# Substitutions in a nanobody modelled against a TNT domain-containing protein

## Sequences and site

Target, a TNT domain-containing protein from Burkholderiaceae (possibly a single domain of it): MAGFGASKTVDVVSEAANSTSTSTAIQTYWPPNSGFFTQPVNQTLEAGTVVSRYGGFYDASGNFVDYGNFVAPADIPYGMRALPPGTDASKPLSVYQVVTPIQNVPTGPASPWFGELGLGTQHQLPLTIQDYLDSGALQLLNRTNPTK

Starting binder, a 125-residue nanobody (VHH): QVQLQESGGGLVQPGGSLRLSCAASGFTSSDIVMGWFRQAPGKEREFVAASNESVGRTNYADSVKGRFTISTDNAKNTVYLQMNSLNSGDTAVYYCAAGDGRYGDMIILSDYNYWGQGTQVTVSS

This is the structural model for those sequences.
């Protein structure tokens, strides 16, 4: 199956069929403000903090790789993360523990978006998950791969 | 309205170089990931290179690593792909794409929501 079959840009284009005024709210597919509902506040993620993320993939050699940088406290319900439809069915869920404190992490509630409640805390890490795994600042506790 | 427009494609001899450009407009500033993909005749579209400026990260497909360089000019809202040491395996339509770094893994095609129309690169001896 070709990976081009589902065009997410269709939703953005369909908004142009609205009332033609430039004051018409034209929604992009992605939430503004990096997905934060309010202005984020920088926090330190202290050692021992447990976070989780839907993301990452397995490369051709079977190694897990994740170049994303958003996590949430591990206990945040899926709907409060406000992720694109189908993310929980297509992306592994990884649970990490912070080993070395991570400084200057923008933190705040996720915007309601994609038809999801949002409002769960999200953290925008300064580097990628892979960078923190390589340095040892994050340690994998558990990974659940999506079912078939 | 978000738009991406590629340019810079063409015919080139093996060993030659090209620089592709992708002019982007209509984005709100944010954690935009810019990527290049390519599709050769009869093949699936494949990842080439991507850049996530918010984390200072670039990534390359193994087949182009060391030969291709992705870069950006934020003043012009433009992303470039410098392609050196081209060979016949690089012949393809090259697409610029944009996604959101919050969700994206940089190399996964379905994580990109905006696409250019493509520019043809042909490497022939």
């Amino acid at each position: 199956m070709a990976g081009f079959g589902a065009s997410k840009t269709v939703d953005v284009v369909s908004e142009a069929a609205n009332s033609t005024s430039t004051s018409t709210a034209i929604q992009t597919y992605w939430p503004p403000n990096s997905g934060f509902f309010t202005q984020p506040v920088n926090q330190t993620l202290e050692a021992g903090t447990v976070v989780s993320r839907y993301g990452g993939f397995y490369d051709a050699s079977g190694n897990f790789v994740d170049y994303g940088n958003f996590v949430a406290p591990a206990d945040i319900p899926y709907g409060m993360r406000a992720l694109p439809p189908g993310t929980d069915a297509s992306k592994p869920l990884s649970v990490y523990q912070v080993v070395t404190p991570i400084q200057n992490v923008p933190t705040g509630p996720a915007s309601p978006w994609f038809g999801e409640l949002g409002l769960g805390t999200q953290h925008q890490l300064p580097l990628t998950i892979q960078d923190y795994l390589d340095s040892g600042a994050l340690q994998l506790l558990n990974r659940t791969n999506p079912t078939k | 309205q978000v738009q991406l427009q590629e340019s810079g494609g063409g015919l080139v001899q093996p060993g030659g170089s090209l620089r592709l450009s992708c002019a982007a407009s209509g984005f709100t500033s944010s954690d935009i990931v810019m990527g290049w993909f390519r599709q050769a005749p009869g093949k699936e579209r494949e990842f080439v290179a991507a850049s996530n400026e918010s984390v200072g990260r670039t990534n390359y497909a193994d087949s182009v690593k060391g030969r291709f360089t992705i870069s950006t000019d934020n003043a012009k809202n433009t992303v470039y792909l410098q392609m050196n040491s081209l060979n016949s395996g690089d012949t393809a339509v090259y697409y610029c794409a944009a996604g959101d770094g919050r969700y994206g893994d940089m190399i996964i095609l379905s994580d990109y929501n905006y696409w250019g129309q493509g520019t043809q690169v042909t490497v022939s001896s």

All structures and binding effects described here were computed, and none was measured. Residues were numbered sequentially along each chain, without an antibody numbering scheme.

The site consisted mostly of target loops. Target Y29, W30, P31, L83, P84 and F114 offered a largely nonpolar surface to binder D100, Y103, N113 and Y114 in CDR3. Target R53 and K91 supplied positive charge for binder D105, with K91 also pairing with binder D111, while target F57 and Y67 met binder residues 106 to 108. In CDR1, binder D31 hydrogen-bonded to target S34 and Q124, and in CDR2, binder R57 formed a salt bridge with target D131.

Each candidate was made from, and compared with, the best design up to that point, called the parent.

## Along the CDR3 loop

S to D at position 110 was predicted to have essentially no effect on binding. Neither side chain made a steady contact with the target, so the added charge apparently had no partner, although the pose shifted. The starting design remained the parent.

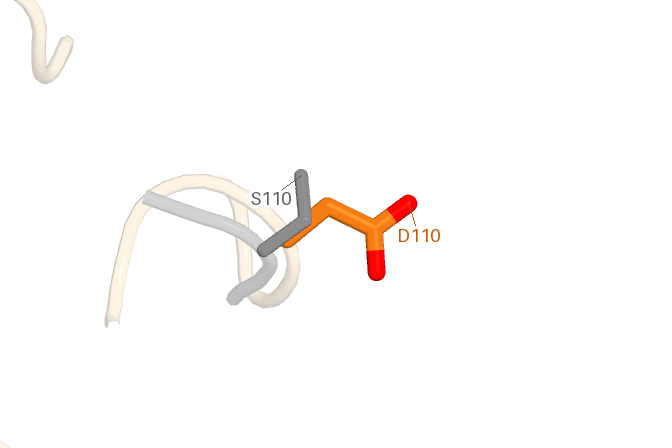
S to D at binder position 110, with the old side chain gray and the new one orange; target residues, blue in the close-ups, were too distant to be drawn here. Here and below, any dashes link polar atoms that lie close in one sampled model; the text goes by what most predictions agree on, which may be fewer bonds.

M to L at position 106 gave what was expected to be a worse binder, and was not kept. The methionine had packed against target Y67, whereas the candidate could not be placed on the target with confidence. Branched leucine may fit that ring less well than flexible methionine, but there was no reliable structure to confirm this.

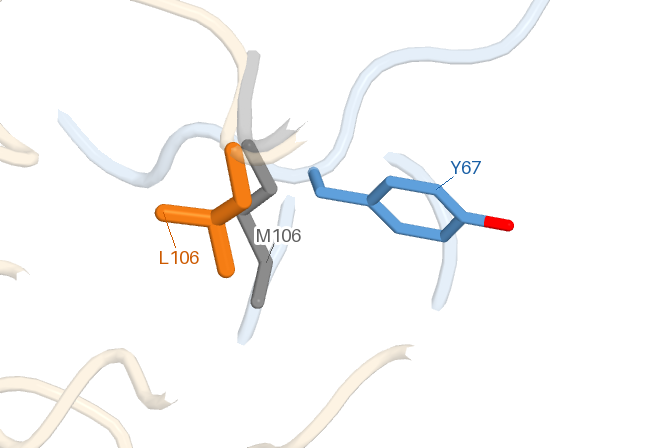
M to L at binder position 106, with target Y67.

I to V at position 108 made little difference to predicted binding. Isoleucine had rested on target F57, and the shorter valine only grazed target K91. The lost contact thus seemed to contribute little, and the parent was unchanged.

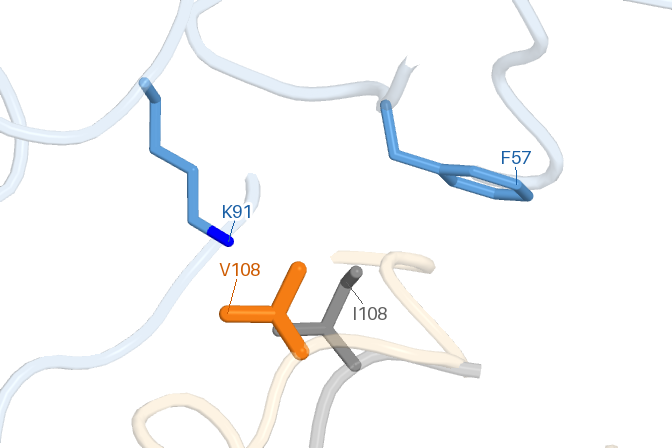
I to V at binder position 108, with target F57 and K91.

The variant with G to L at position 99 was predicted to bind the target far better, and became the parent. Both residues only brushed target W30, so direct contact did not explain the gain. The pose shifted, binder R102 acquired a hydrogen bond to the backbone of target P31, and binder N59 stopped packing on target Y67. Replacing a flexible glycine at the base of CDR3 may have steadied the loop in a useful shape.

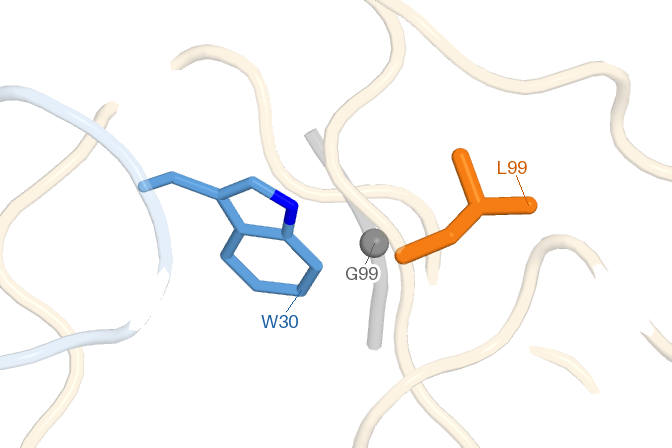
G to L at binder position 99, with target W30.

Compared with this parent, the binder carrying D to P at position 105 showed a large loss of predicted affinity, and was discarded. The aspartate had formed a salt bridge with target K91, hydrogen-bonded to the backbone of target G56 and packed on G56 and F57, despite the nearby negative charge of target D66. The candidate had no dependable pose. Proline removes the charge and constrains the backbone, and either could have contributed.

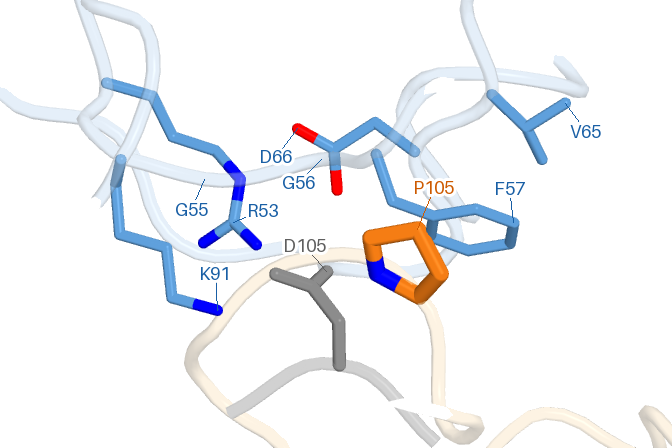
D to P at binder position 105, laid onto the parent's pose, with target residues including R53, G56, F57, D66 and K91.

## Around target Y29, W30 and S34

Against the parent, N to H at position 113 won on computed binding, and was carried forward. Asparagine had packed on target Y29 and W30 and hydrogen-bonded to W30. Histidine kept the packing without the bond, while binder F27 lost its contact with W30. A flat ring may suit these aromatic neighbors better than a small polar group does.

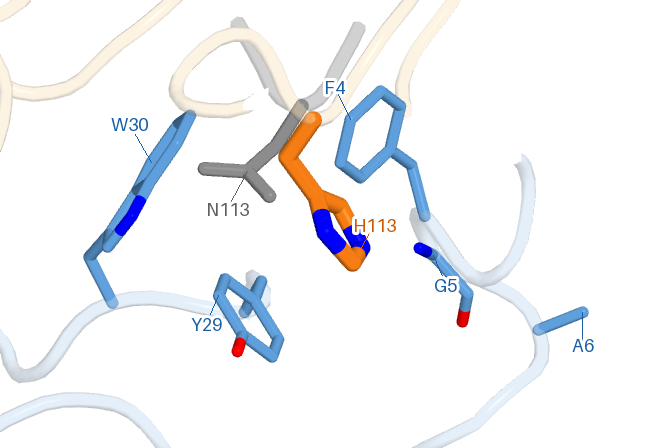
N to H at binder position 113, with target residues including Y29 and W30.

H to D at position 113 was predicted to be unfavorable, so histidine stayed. Aspartate packed on the same target rings and restored the hydrogen bond to W30, and binder F27 regained its contact there. However, binder Y103 lost its packing on target W30 and P31, and binder R102 lost a hydrogen bond to the backbone of target S34. As with asparagine, a bond to W30 appeared to be worth less than having a ring here.

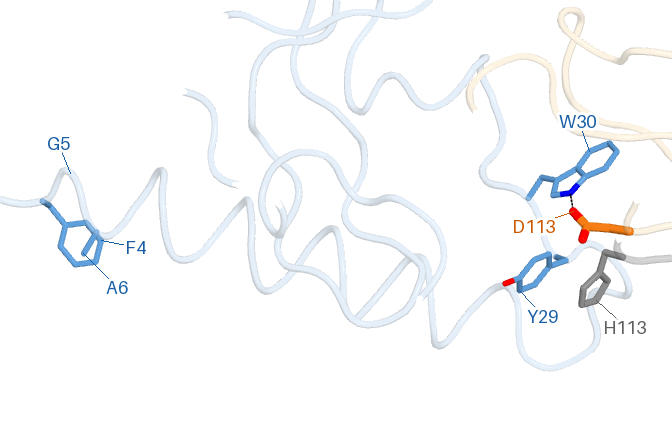
H to D at binder position 113, with target residues including Y29 and W30.

D to N at position 31 was modelled as a roughly neutral change, and was not adopted. Both side chains hydrogen-bonded to target S34, which suggested that this CDR1 contact did not require a negative charge.

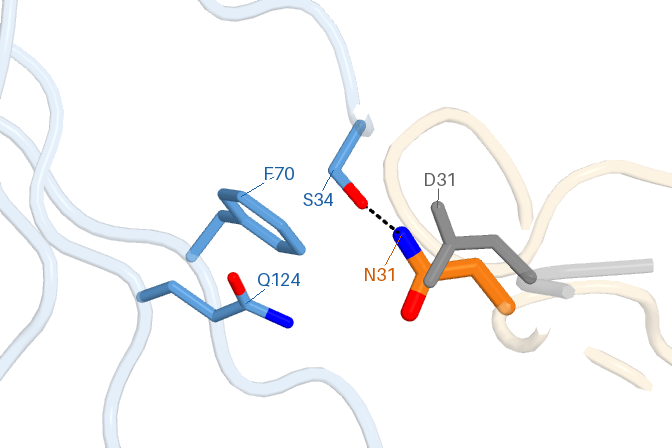
D to N at binder position 31, with target S34, F70 and Q124.

I to L at position 32, together with L to E at position 99, was predicted to improve binding, and both entered the parent. Binder I32 had packed on target W30, which L32 touched only lightly, and E99 was as marginal there as L99. Further along CDR3, binder D105 gained packing on target G55 and K91 and lost it on F57. These contacts did not clearly explain the gain, and neither substitution could be credited alone. Position 99 did, however, appear not to need a hydrophobic side chain.

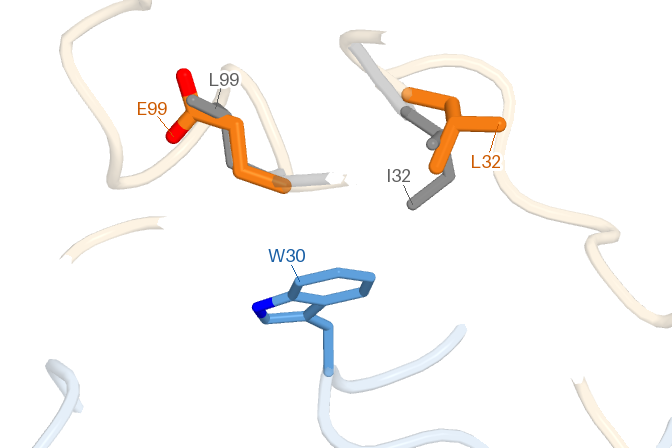
I to L at binder position 32 and L to E at position 99, with target W30.

## Beside target G56 and K91

The variant with G to I at position 104 was predicted to bind far worse, and was set aside. Glycine had lain just within reach of target K91, and isoleucine made only glancing contact with target R53 and G68. Binder D105 traded its packing on target K91 for F57. Binder H113 left target W30 and hydrogen-bonded to Y29, while binder E99 settled against W30. The loop may need a very small residue, or glycine's backbone freedom, to seat its neighbors.

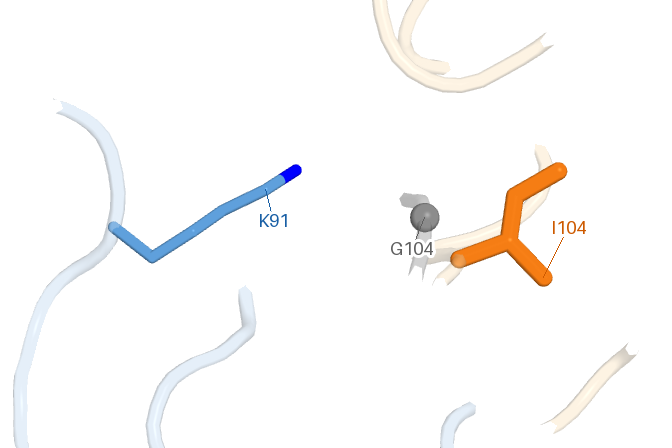
G to I at binder position 104, with target K91.

Relative to the parent, the binder carrying D to Q at position 105 showed a loss of computed affinity. Glutamine gave up the salt bridge with target K91 and the hydrogen bond to the G56 backbone. In a shifted pose, it packed on target F57 and D66 and hydrogen-bonded to D66 and the Y67 backbone, and binder N59 regained its contacts with Y67. These additions, and relief from the like charge of D66, apparently did not compensate, so aspartate was retained.

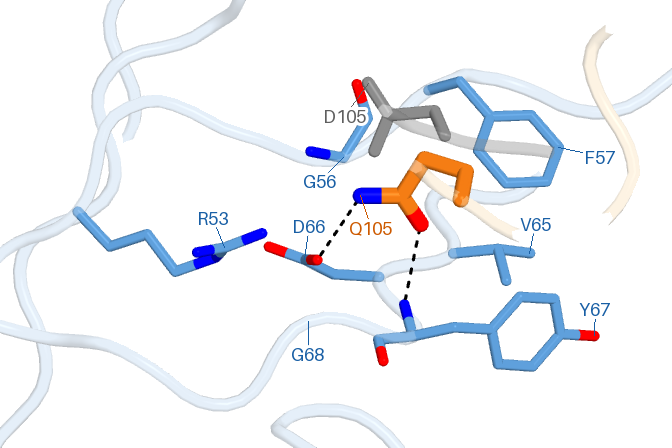
D to Q at binder position 105, with target residues including G56, F57, D66 and Y67.

Against the same parent, D to T at position 105 lost on predicted binding and was not kept. Threonine packed on target G56, F57 and K91, and binder R102 gained packing on target P31, but the salt bridge and the bond to G56 were absent. Together, proline, glutamine and threonine suggested that a short, negatively charged side chain mattered here more than simply filling the space.

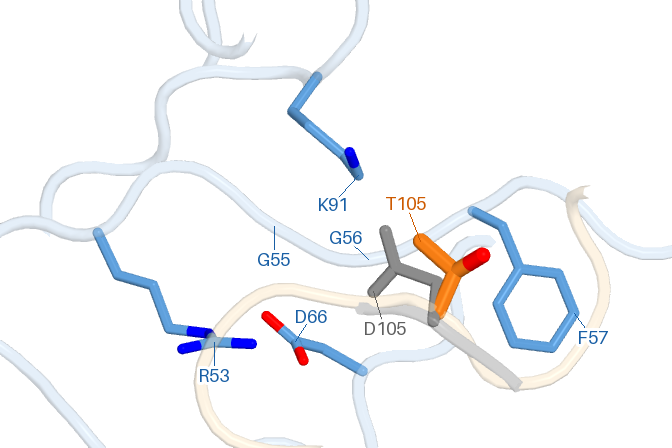
D to T at binder position 105, with target residues including G56, F57, D66 and K91.

## The aromatic surfaces of the target

D to E at position 31, combined with Y to W at position 114, was predicted to be strongly unfavorable, and the parent stood. The longer E31 lost the hydrogen bond to target S34 and only skimmed N33 and S34. Binder W114 still packed on target Y29 and W30 but lacked the tyrosine's hydrogen bond to the Y29 backbone. The pose shifted, and binder R102 lost its bonds to the backbone of target P31 and S34. Either enlargement could have been responsible.

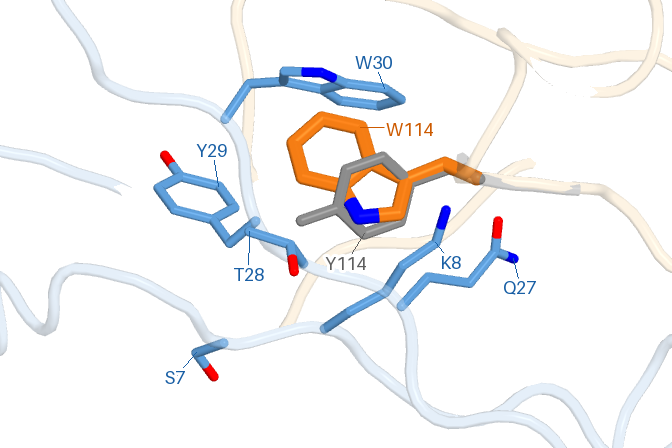
Y to W at binder position 114, with the parent laid onto the new pose and target residues including T28, Y29 and W30.

D to T at position 100 with Y to D at position 103 gave a binder predicted to be weaker, which was dropped. Threonine packed on target W30 as aspartate had. Binder Y103 had lain against target W30, P31, L83, P84 and F114, of which D103 reached only P84. The pose shifted, and binder R102 again lost its bonds to target P31 and S34. Exchanging a ring for a charge in this nonpolar pocket seemed the likelier cause, although it was not tested alone.

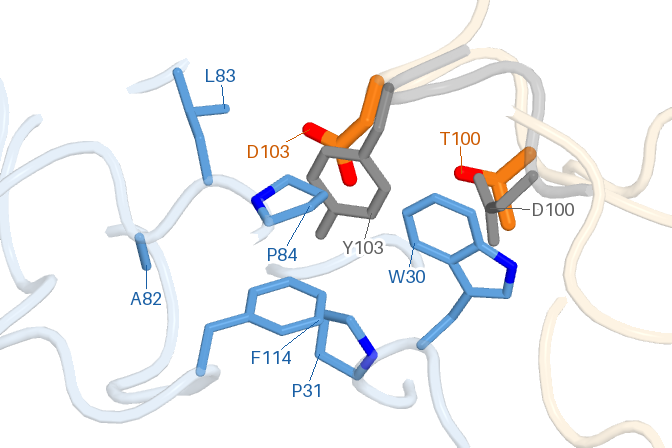
Y to D at binder position 103 and D to T at position 100, with target residues including W30, P31, L83, P84 and F114.

T to A at position 28 with Y to T at position 114 was expected to impair binding severely, and neither was kept. Position 28 made no steady target contact in either form. Binder T114 scarcely reached target Y29 and W30 and made no bond to the Y29 backbone. In the shifted pose, binder D105 gained a salt bridge with target R53, but binder D31 and R102 lost their bonds to target S34, and R102 also lost its bond to P31. The contacts pointed to the missing tyrosine, without isolating it.

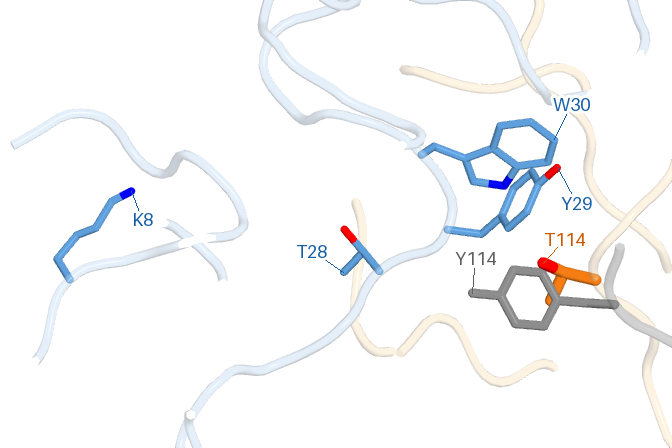
Y to T at binder position 114, with target K8, T28, Y29 and W30.

The variant combining S to D at position 110 with H to D at position 113 was predicted to bind worse, leaving the parent in place. Binder D110 again found no partner, and D113 again packed on target Y29 and W30 and hydrogen-bonded to W30. As the pose shifted, binder D31 gained contacts with target S34, F70 and Q124, while binder R102 lost its bonds to target P31 and S34. The single substitutions, made in earlier parents, implicated position 113.

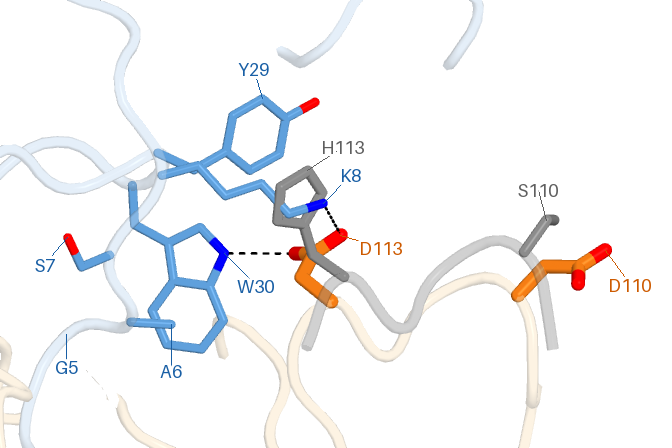
H to D at binder position 113 and S to D at position 110, with target residues including Y29 and W30.

Compared with the parent, the binder carrying I to Y at position 107 showed a large loss of predicted affinity, and was rejected. Both residues packed on target F57, but the pose shifted. Binder R102 exchanged its backbone partners, target P31 and S34, for A82, and binder D31 lost its bond to S34. New contacts from binder N59 to target Y67 and from the binder G104 backbone to target R53 apparently did not compensate. The larger ring may have reached F57 only by displacing the loop.

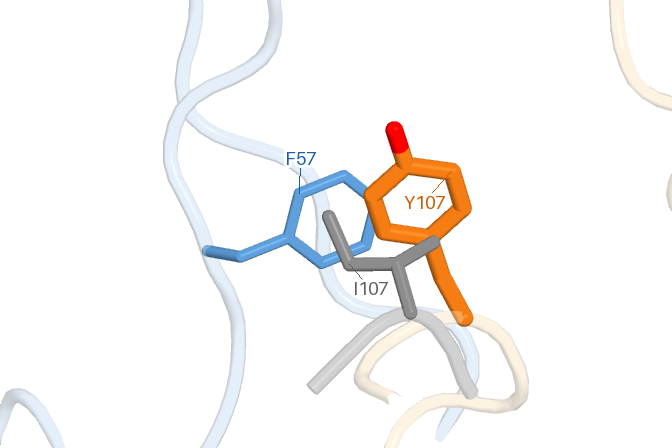
I to Y at binder position 107, with target F57.

## The resulting interface

The best design was the candidate that introduced L32 and E99. It differed from the start by I to L at position 32, G to E at position 99 (by way of L) and N to H at position 113. It was predicted to bind far better than the starting design, and its interface was modelled with confidence.

Final binder: QVQLQESGGGLVQPGGSLRLSCAASGFTSSDLVMGWFRQAPGKEREFVAASNESVGRTNYADSVKGRFTISTDNAKNTVYLQMNSLNSGDTAVYYCAAEDGRYGDMIILSDYHYWGQGTQVTVSS

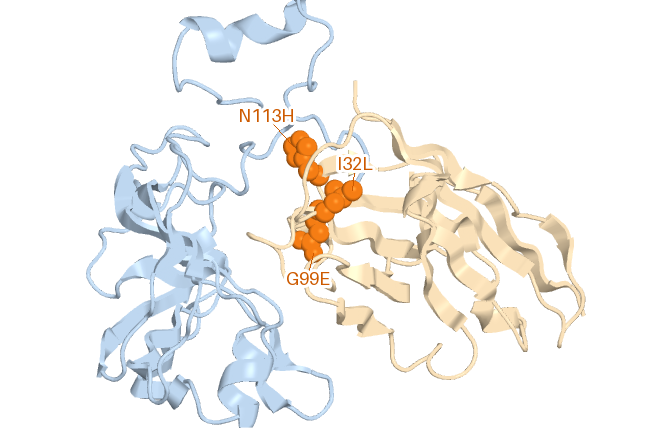
The final complex, with the target pale blue, the binder pale orange and the side chains that differ from the start shown as orange spheres.

The predictions favored rings against the target's Y29 and W30 surface: histidine at binder position 113 and, on the evidence of paired substitutions, tyrosine at 114 and at 103, the latter extending to target P31, L83, P84 and F114. Near target G56 and K91, they favored glycine at 104 and aspartate at 105, followed by methionine at 106 against target Y67 and isoleucine at 107 against target F57. Position 99 did better with a side chain than with glycine, and position 31 accepted either aspartate or asparagine for its bond to target S34.

Binder R102 was never substituted, but its hydrogen bonds to the backbone of target P31 and S34 disappeared in many poorer candidates and appeared worth preserving. The salt bridges from binder R57 to target D131 and from binder D111 to target K91 were also present in the final design, untested. Positions 108 and 110 tolerated the substitutions tried. The predictions argued against bulk at 104 or 107, leucine at 106, loss of the charge at 105, and small polar or acidic residues in place of the rings at 103, 113 and 114.